# Nanobody mutations against a DUF3887 domain-containing protein

The target was a DUF3887 domain-containing protein from Mycobacteriaceae.

Target sequence: MNTNPLPGAGELAGTVIADLAHGRWAEVSARFDDTMRDRLTDEGLAQAWAHIVGLAGAYESHGDTEAVRAGDFTTTNTPLSFEAGDFVARITFRDDRTVAGLYILDPLVAGSSSTSTTL

Starting nanobody: EVQLVESGGGVVQPGGSLRLSCAASGFTISNYFMYWYRQAAGIERELIASIYRYDYALYVKSVKGRFTISRDNSENTMYLQMNSLRAEDTGLYYCAKRKRRKKKKKKKPGKVKLYWGQGTLVTVSS

Folding the sequences together gives this model.
């Protein structure tokens, strides 16, 4: 059983975040696996990002990525700093380096019994 | 310089209401994510409500429909209106603000630092 995160997952996550922050929706979706491509269009990405900016203000920067192996996936968590506070980008990768999940979450709310869907 | 001061706690009968206040100083509350937490004896603090820009608010299931988070930006004060109080709501109530790291510092995901108030006690008993 492989317990190690996908090599380079942190760099991959940073690239996805940079593309989101610069509005490069096609670059983000080009990394999607088939399930994500069915779930989330470029327009949907743009609308979700705009909603987050509405809640939190302008994006400022991101912190260090932590990556954890979960079965056949690697889940990355990267803090995102916005004017009004931080969210976490949670990006899940397959071993072929495609994106299997993409969420932007308030980590304090995500651990509660009632959660906001952010993306 | 950041200070959060809760008030409005007290003793109330089941079914009663209380309004908690969180007076903020050292920052403008409308510019930040703000939260209410509570802590019953022997339990970790639990998030109960959050408020974001344009007063978008979220609640945990146990308080949704009974509690309302709000703020008055002119008074720089956040509120928690608590209705239909139950014995299970007894505890110490804290307001909290996200601690913003100013420069590019190494942050760990999910490790969130908060400024806390000192809490206000709510006791629901007959």

All the structures and outcomes below were computed, and none was measured in an experiment.

## 1. Glutamate in place of Tyr35

In the starting nanobody, the first parent, Tyr35 of CDR1 (numbered sequentially along the chain) hydrogen-bonded to target Asp106 and lay against it and Leu108. With glutamate there, predicted recognition of the target was far poorer than in the parent. The mutant had no reliable binding pose, probably because it lost the ring and brought a negative charge up to Asp106.

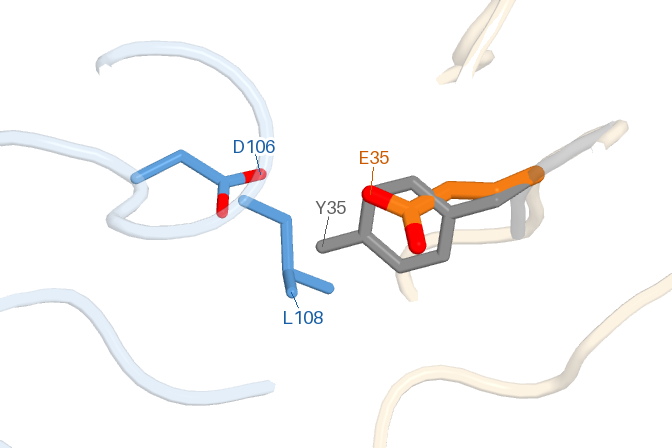
Glutamate (orange) in place of Tyr35 (gray), overlaid on the parent's pose, with target Asp106 and Leu108 in blue. Each close-up shows one of several predicted models, with close polar atoms joined by dashes; only those that persist from model to model count as bonds in the text.

## 2. Histidine in place of Leu58

Leu58 of CDR2 only grazed target Val109 and Ser116. Histidine there was predicted to destabilize the complex. Its placement was uncertain, and such light contacts explained little, though a more polar side chain may have been a poor neighbor for the valine.

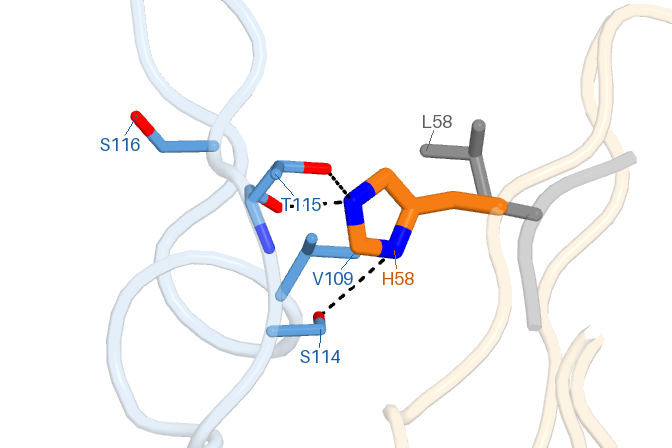
Histidine in place of Leu58, with target Val109, Ser114, Thr115 and Ser116.

## 3. Leucine in place of Tyr35

This mutation replaced the binder's tyrosine beside target Asp106 and Leu108 with an aliphatic side chain. In the model, it seemed highly unfavorable to binding, and no clear pose emerged. Hydrophobicity alone was apparently insufficient, since leucine, like glutamate, lacks both the flat ring and the hydroxyl that reached Asp106.

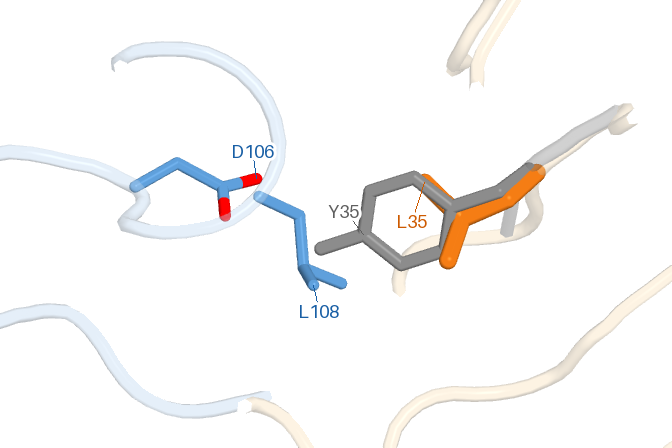
Leucine in place of Tyr35, overlaid on the parent's pose, with target Asp106 and Leu108.

## 4. Isoleucine in place of both Tyr56 and Val112

Tyr56 of CDR2 rested on target Leu55, and Val112 of CDR3 on target Pro107 and Leu108. Given the two isoleucines, the mutant was expected to fall short of the parent in binding. Its contacts could not be assigned. Either change of shape could have disturbed the packing, and neither was tried alone.

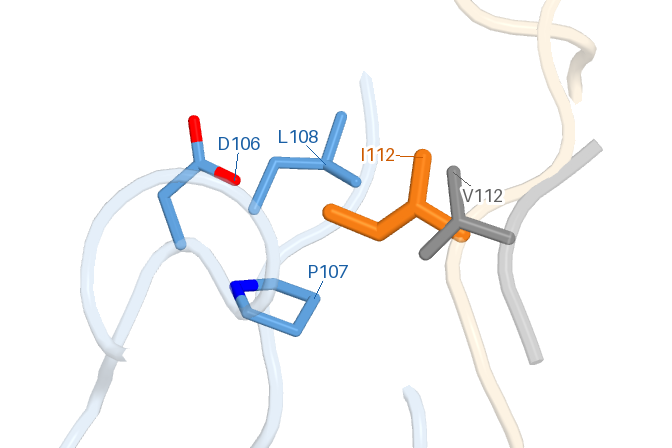
Isoleucine in place of Val112, overlaid on the parent's pose, with target Asp106, Pro107 and Leu108.

## 5. Phenylalanine in place of Tyr32, glycine in place of Val112

Tyr32 of CDR1 brushed target Ala84, while binder Val112 met target Pro107 and Leu108. The double mutant was predicted to bind less tightly than the parent and lacked a dependable pose. Glycine may have cost packing and loosened CDR3, but the missing hydroxyl at position 32 could also have mattered.

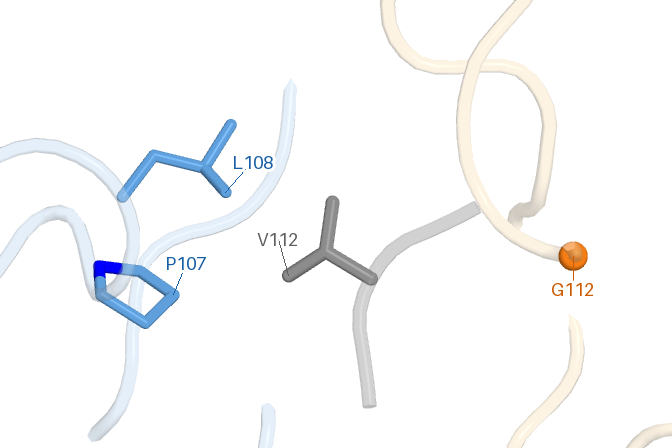
Glycine in place of Val112, overlaid on the parent's pose, with target Pro107 and Leu108.

## 6. Leucine in place of Phe33

Phe33 of CDR1 nestled against target Ala56, Ala84, Gly85 and Phe87, with a backbone hydrogen bond to Ala84. With leucine there, predicted affinity was essentially neither gained nor lost, and the parent was kept. Leucine touched only Ala84 and Phe87, and binder Arg100 lost its hydrogen bond to the target's Phe82 backbone. The remaining hydrophobic contact apparently sufficed.

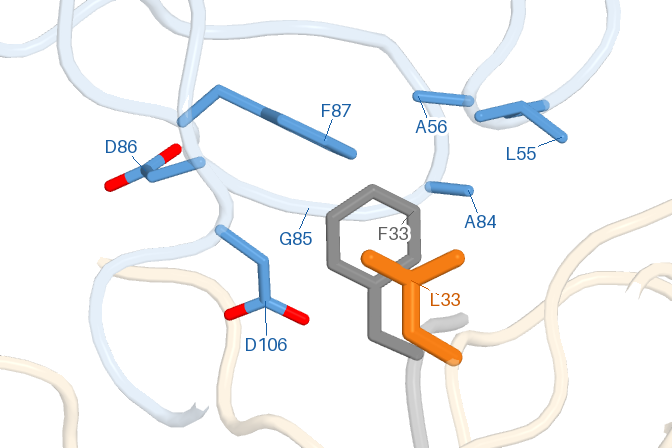
Leucine in place of Phe33, with target Ala56, Ala84, Gly85 and Phe87.

## 7. Valine in place of Phe33, asparagine in place of Asp55

Binder Phe33 covered the patch around target Phe87, whereas Asp55 of CDR2 had no consistent partner on the target. In this mutant, predicted recognition was poorer than in the parent. The pose was unresolved. Valine may have been too short to reach where leucine did, although an effect of the asparagine could not be excluded.

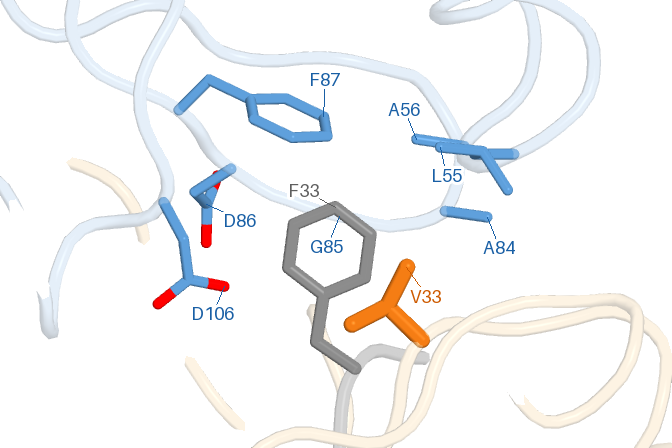
Valine in place of Phe33, with target Ala56, Ala84 and Phe87.

## 8. Valine in place of Phe33, isoleucine in place of Tyr52

Tyr52 of CDR2 touched target Leu55 and hydrogen-bonded to Asp106, while binder Phe33 lay on the Ala84 and Phe87 patch. Replacing both was predicted to destabilize the complex severely, and no trustworthy pose remained. The drop exceeded that of the previous valine mutant, suggesting that the ring or hydroxyl of Tyr52 mattered, though it was never mutated alone.

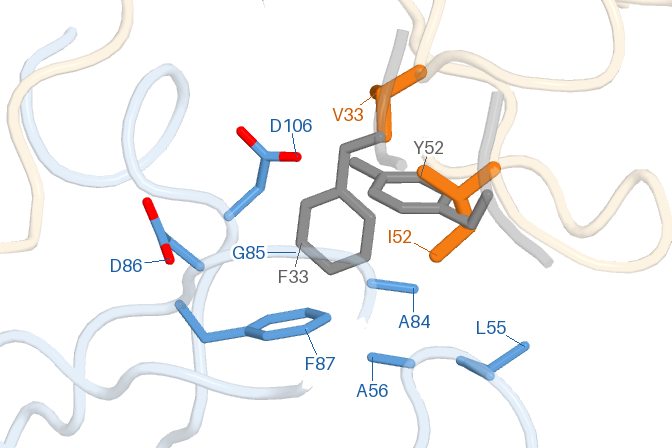
Valine in place of Phe33 and isoleucine in place of Tyr52, with target Leu55, Ala84, Phe87 and Asp106.

## 9. Tyrosine in place of Phe33

This mutation added a hydroxyl to the binder ring facing target Ala56, Ala84, Gly85 and Phe87. It appeared strongly unfavorable to predicted binding, and the mutant could not be placed with confidence. The largely nonpolar site probably offered the hydroxyl neither room nor a hydrogen-bond partner.

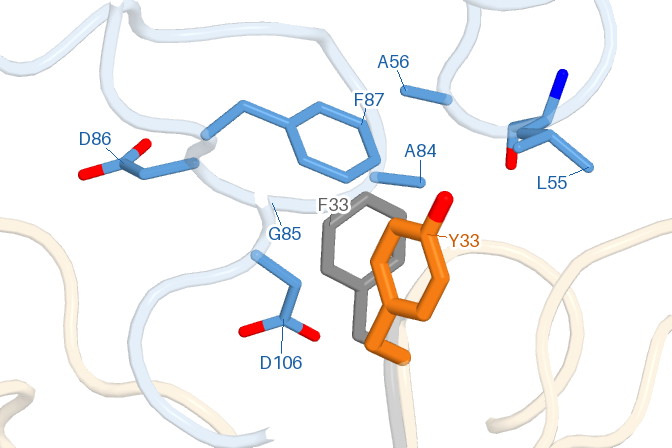
Tyrosine in place of Phe33, overlaid on the parent's pose, with target Ala56, Ala84 and Phe87.

## 10. Glutamate in place of Phe33, tyrosine in place of Arg98

Arg98 of CDR3 lay against target Asp86 and hydrogen-bonded to its backbone, next to the patch covered by binder Phe33. Given both mutations, the nanobody was expected to fall far short of the parent in binding. No firm contacts could be read. Burying a carboxylate in a nonpolar site was a plausible cause, but the tyrosine's share was unknown.

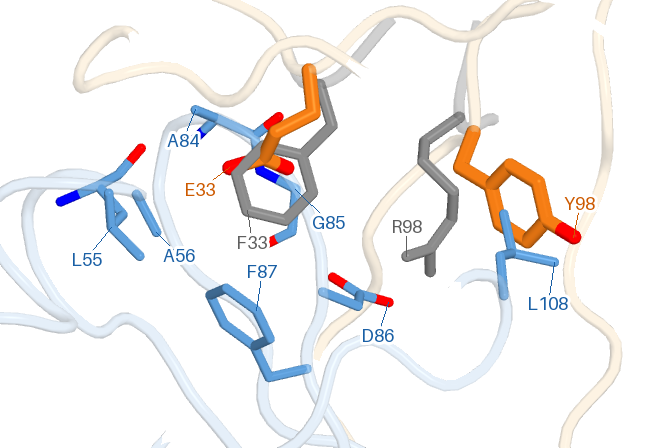
Glutamate in place of Phe33 and tyrosine in place of Arg98, overlaid on the parent's pose, with target Ala84, Asp86 and Phe87.

## 11. Histidine in place of Arg100

Arg100 of CDR3 formed a salt bridge with target Glu60 and hydrogen bonds to the backbone of Phe82 and Glu83. The histidine mutant was predicted to bind about as tightly as the parent and was not carried forward.

Histidine only skimmed those residues. Elsewhere in the binder, Lys106 lost its salt bridge to target Asp64 and Lys107 its packing against target Pro79, while Arg101 gained a salt bridge to target Asp86. This very basic loop seemed able to trade one charge pair for another.

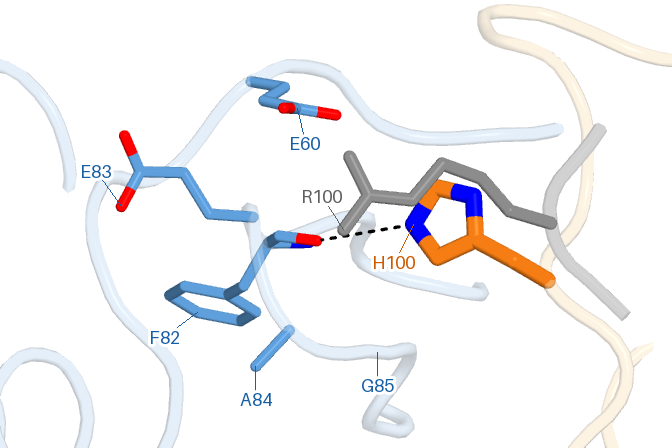
Histidine in place of Arg100, with target Glu60, Phe82, Glu83 and Gly85.

## 12. Aspartate in place of Phe33, leucine in place of Lys108

Binder Phe33 sat against target Ala84 and Phe87, while Lys108 of CDR3 scarcely reached target Glu66 and Pro79. As a result of the two mutations, much predicted affinity was lost. The model settled on no convincing pose. A charge at position 33 was again the likelier culprit, though it was not isolated.

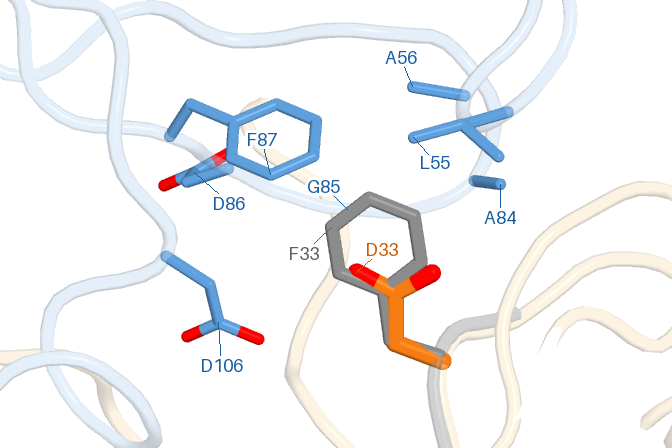
Aspartate in place of Phe33, overlaid on the parent's pose, with target Ala56, Ala84 and Phe87.

## 13. Glutamate in place of Leu58

Binder Leu58 made only glancing contact with target Val109 and Ser116. In the glutamate mutant, predicted recognition was far poorer than in the parent, and the binding mode was unclear. The contacts did not explain so large an effect. Together with the histidine result, it suggested that this position preferred a nonpolar side chain and particularly disfavored negative charge.

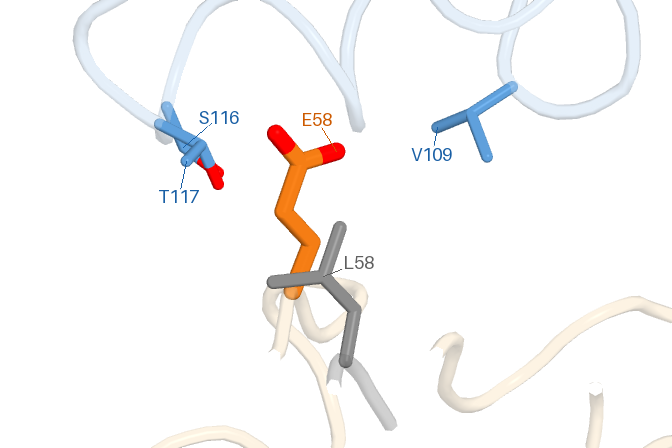
Glutamate in place of Leu58, with target Val109, Ser116 and Thr117.

## 14. Proline in place of Lys107

Lys107 of CDR3 leaned on target Pro79, hydrogen-bonded to Ser81 and formed a salt bridge with Asp86. Proline there was predicted to stabilize the complex greatly, and this mutant became the parent.

The proline lay against target His62, Gly63 and Pro79. Binder Arg101 took over the bonds to Ser81 and Asp86, and binder Lys103 replaced Arg100 as the partner of target Glu60. Binder Phe33 lost its backbone hydrogen bond, and Arg53 its contact with target Gly57. Proline restricts the backbone, so it may have held the loop in a shape that fitted while its neighbors supplied the charge pairs.

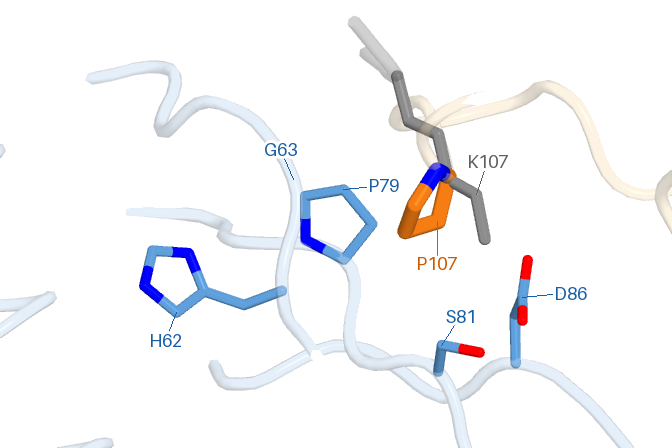
Proline in place of Lys107, with target His62, Gly63, Pro79, Ser81 and Asp86.

## 15. Methionine in place of Arg53

In the new parent, Arg53 of CDR2 touched target Leu55, Ala56 and Ala84 and shared a backbone hydrogen bond with Leu55. Methionine seemed very unfavorable to modelled binding and gave no well-defined pose. It could in principle have made those same contacts, so the lost charge may have mattered. Arg53 had paired with target Glu83 in the starting design, although not in this parent.

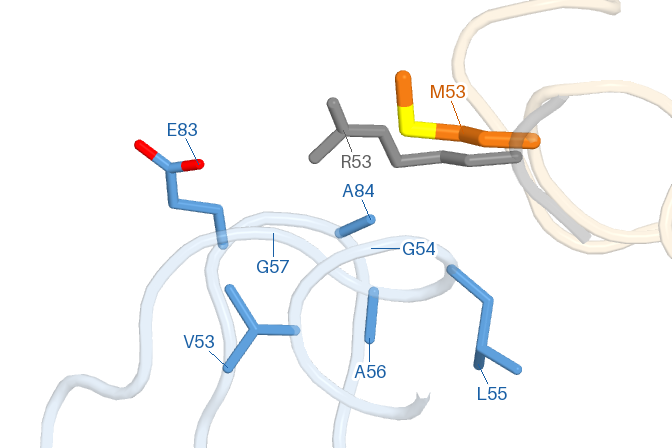
Methionine in place of Arg53, overlaid on the parent's pose, with target Leu55, Ala56, Glu83 and Ala84.

## 16. Isoleucine in place of Pro109

Pro109 of CDR3 rested on target Glu66 and Pro79. Given isoleucine there, the mutant was expected to surpass the parent in binding, and it was carried forward with Pro107. Isoleucine kept both contacts and also reached target Asn77 and Val88. The larger branched side chain probably covered these strands more fully.

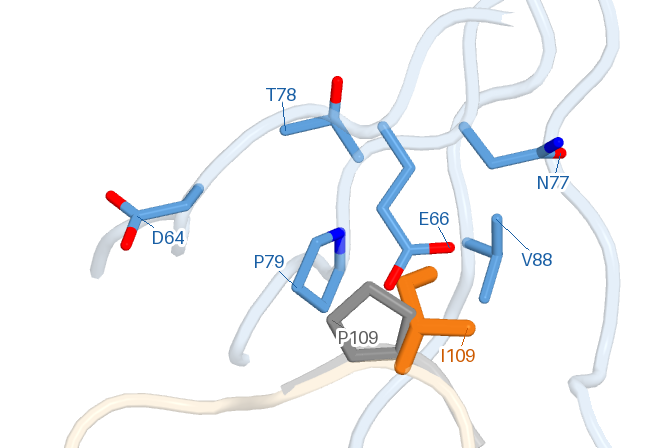
Isoleucine in place of Pro109, with target Glu66, Asn77, Pro79 and Val88.

## 17. Arginine in place of Tyr54, glutamine in place of Arg98

Tyr54 of CDR2 lightly touched target Gly54. Binder Arg98 hydrogen-bonded to the backbone of target Asp86 and formed a salt bridge with Asp106. The double mutant was predicted to bind more tightly than the parent and took its place.

Arg54 settled against Gly54, while Gln98 kept the backbone bond and touched target Gly85. In CDR1, Tyr32 met target Ala84, and Phe33 regained its backbone bond and reached target Asp86. Binder Lys103 and Lys106 lost their salt bridges. A closer fit around target residues 84 to 86 may have outweighed the lost charge pairs, but neither mutation could be credited alone.

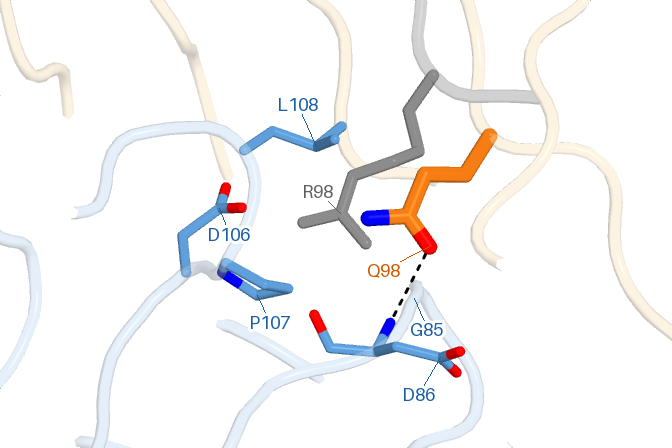
Glutamine in place of Arg98, with target Gly85, Asp86 and Asp106.

## 18. Lysine in place of Arg100

In this parent, binder Arg100 hydrogen-bonded to target Ser81 and the Phe82 backbone, touched Gly85 and paired with Asp86. As a result of the mutation, predicted affinity was neither appreciably gained nor lost, so arginine stayed. Lysine kept both hydrogen bonds and paired with target Glu60 instead, apparently an even exchange.

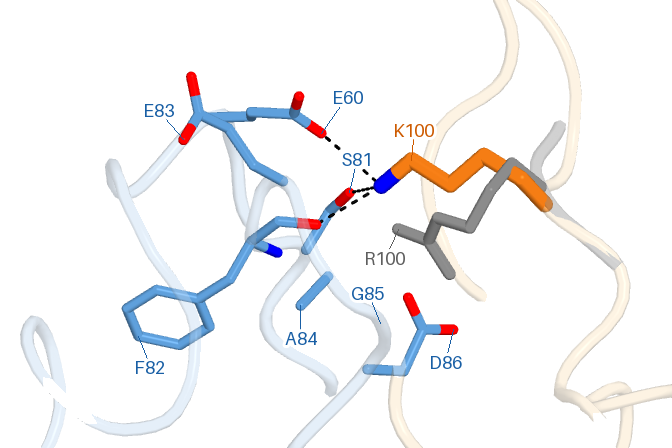
Lysine in place of Arg100, with target Glu60, Ser81, Phe82 and Asp86.

## What the predictions favored

The best design was mutant 17, with arginine in place of Tyr54, glutamine in place of Arg98, proline in place of Lys107 and isoleucine in place of Pro109. It had a confidently modelled interface and was predicted to bind far better than the start.

Final nanobody: EVQLVESGGGVVQPGGSLRLSCAASGFTISNYFMYWYRQAAGIERELIASIYRRDYALYVKSVKGRFTISRDNSENTMYLQMNSLRAEDTGLYYCAKQKRRKKKKKPKIGKVKLYWGQGTLVTVSS

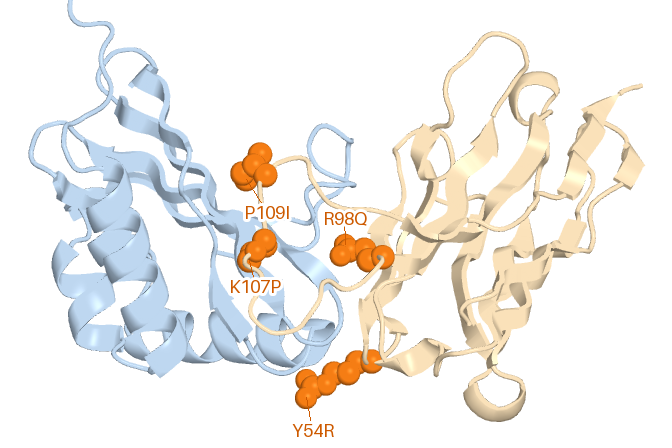
The final complex, with the target pale blue, the binder pale orange and the side chains that differ from the start as orange spheres.

The predictions favored an aromatic core in CDR1 and CDR2. Binder Tyr35 and Tyr52 both hydrogen-bonded to target Asp106 while covering nearby leucines. Binder position 33 needed a sizeable nonpolar side chain, phenylalanine or leucine, against target Ala84 and Phe87. Around that core, the binder did best keeping Arg53 near target Glu83, along with Leu58 and, less certainly, Tyr56 and Val112. Its Arg54 and Gln98 were favored as a pair.

In CDR3, the predictions favored proline at 107 and isoleucine at 109, packed around target Pro79. Basic residues such as binder Arg101 served target Ser81 and Asp86, but individual salt bridges in this loop seemed exchangeable, and binder position 100 accepted histidine or lysine.

The clearest things to avoid in the binder were glutamate or leucine at 35, tyrosine at 33, methionine at 53, and histidine or especially glutamate at 58. Valine and acidic residues at 33 also looked unfavorable, though only double mutants tested them.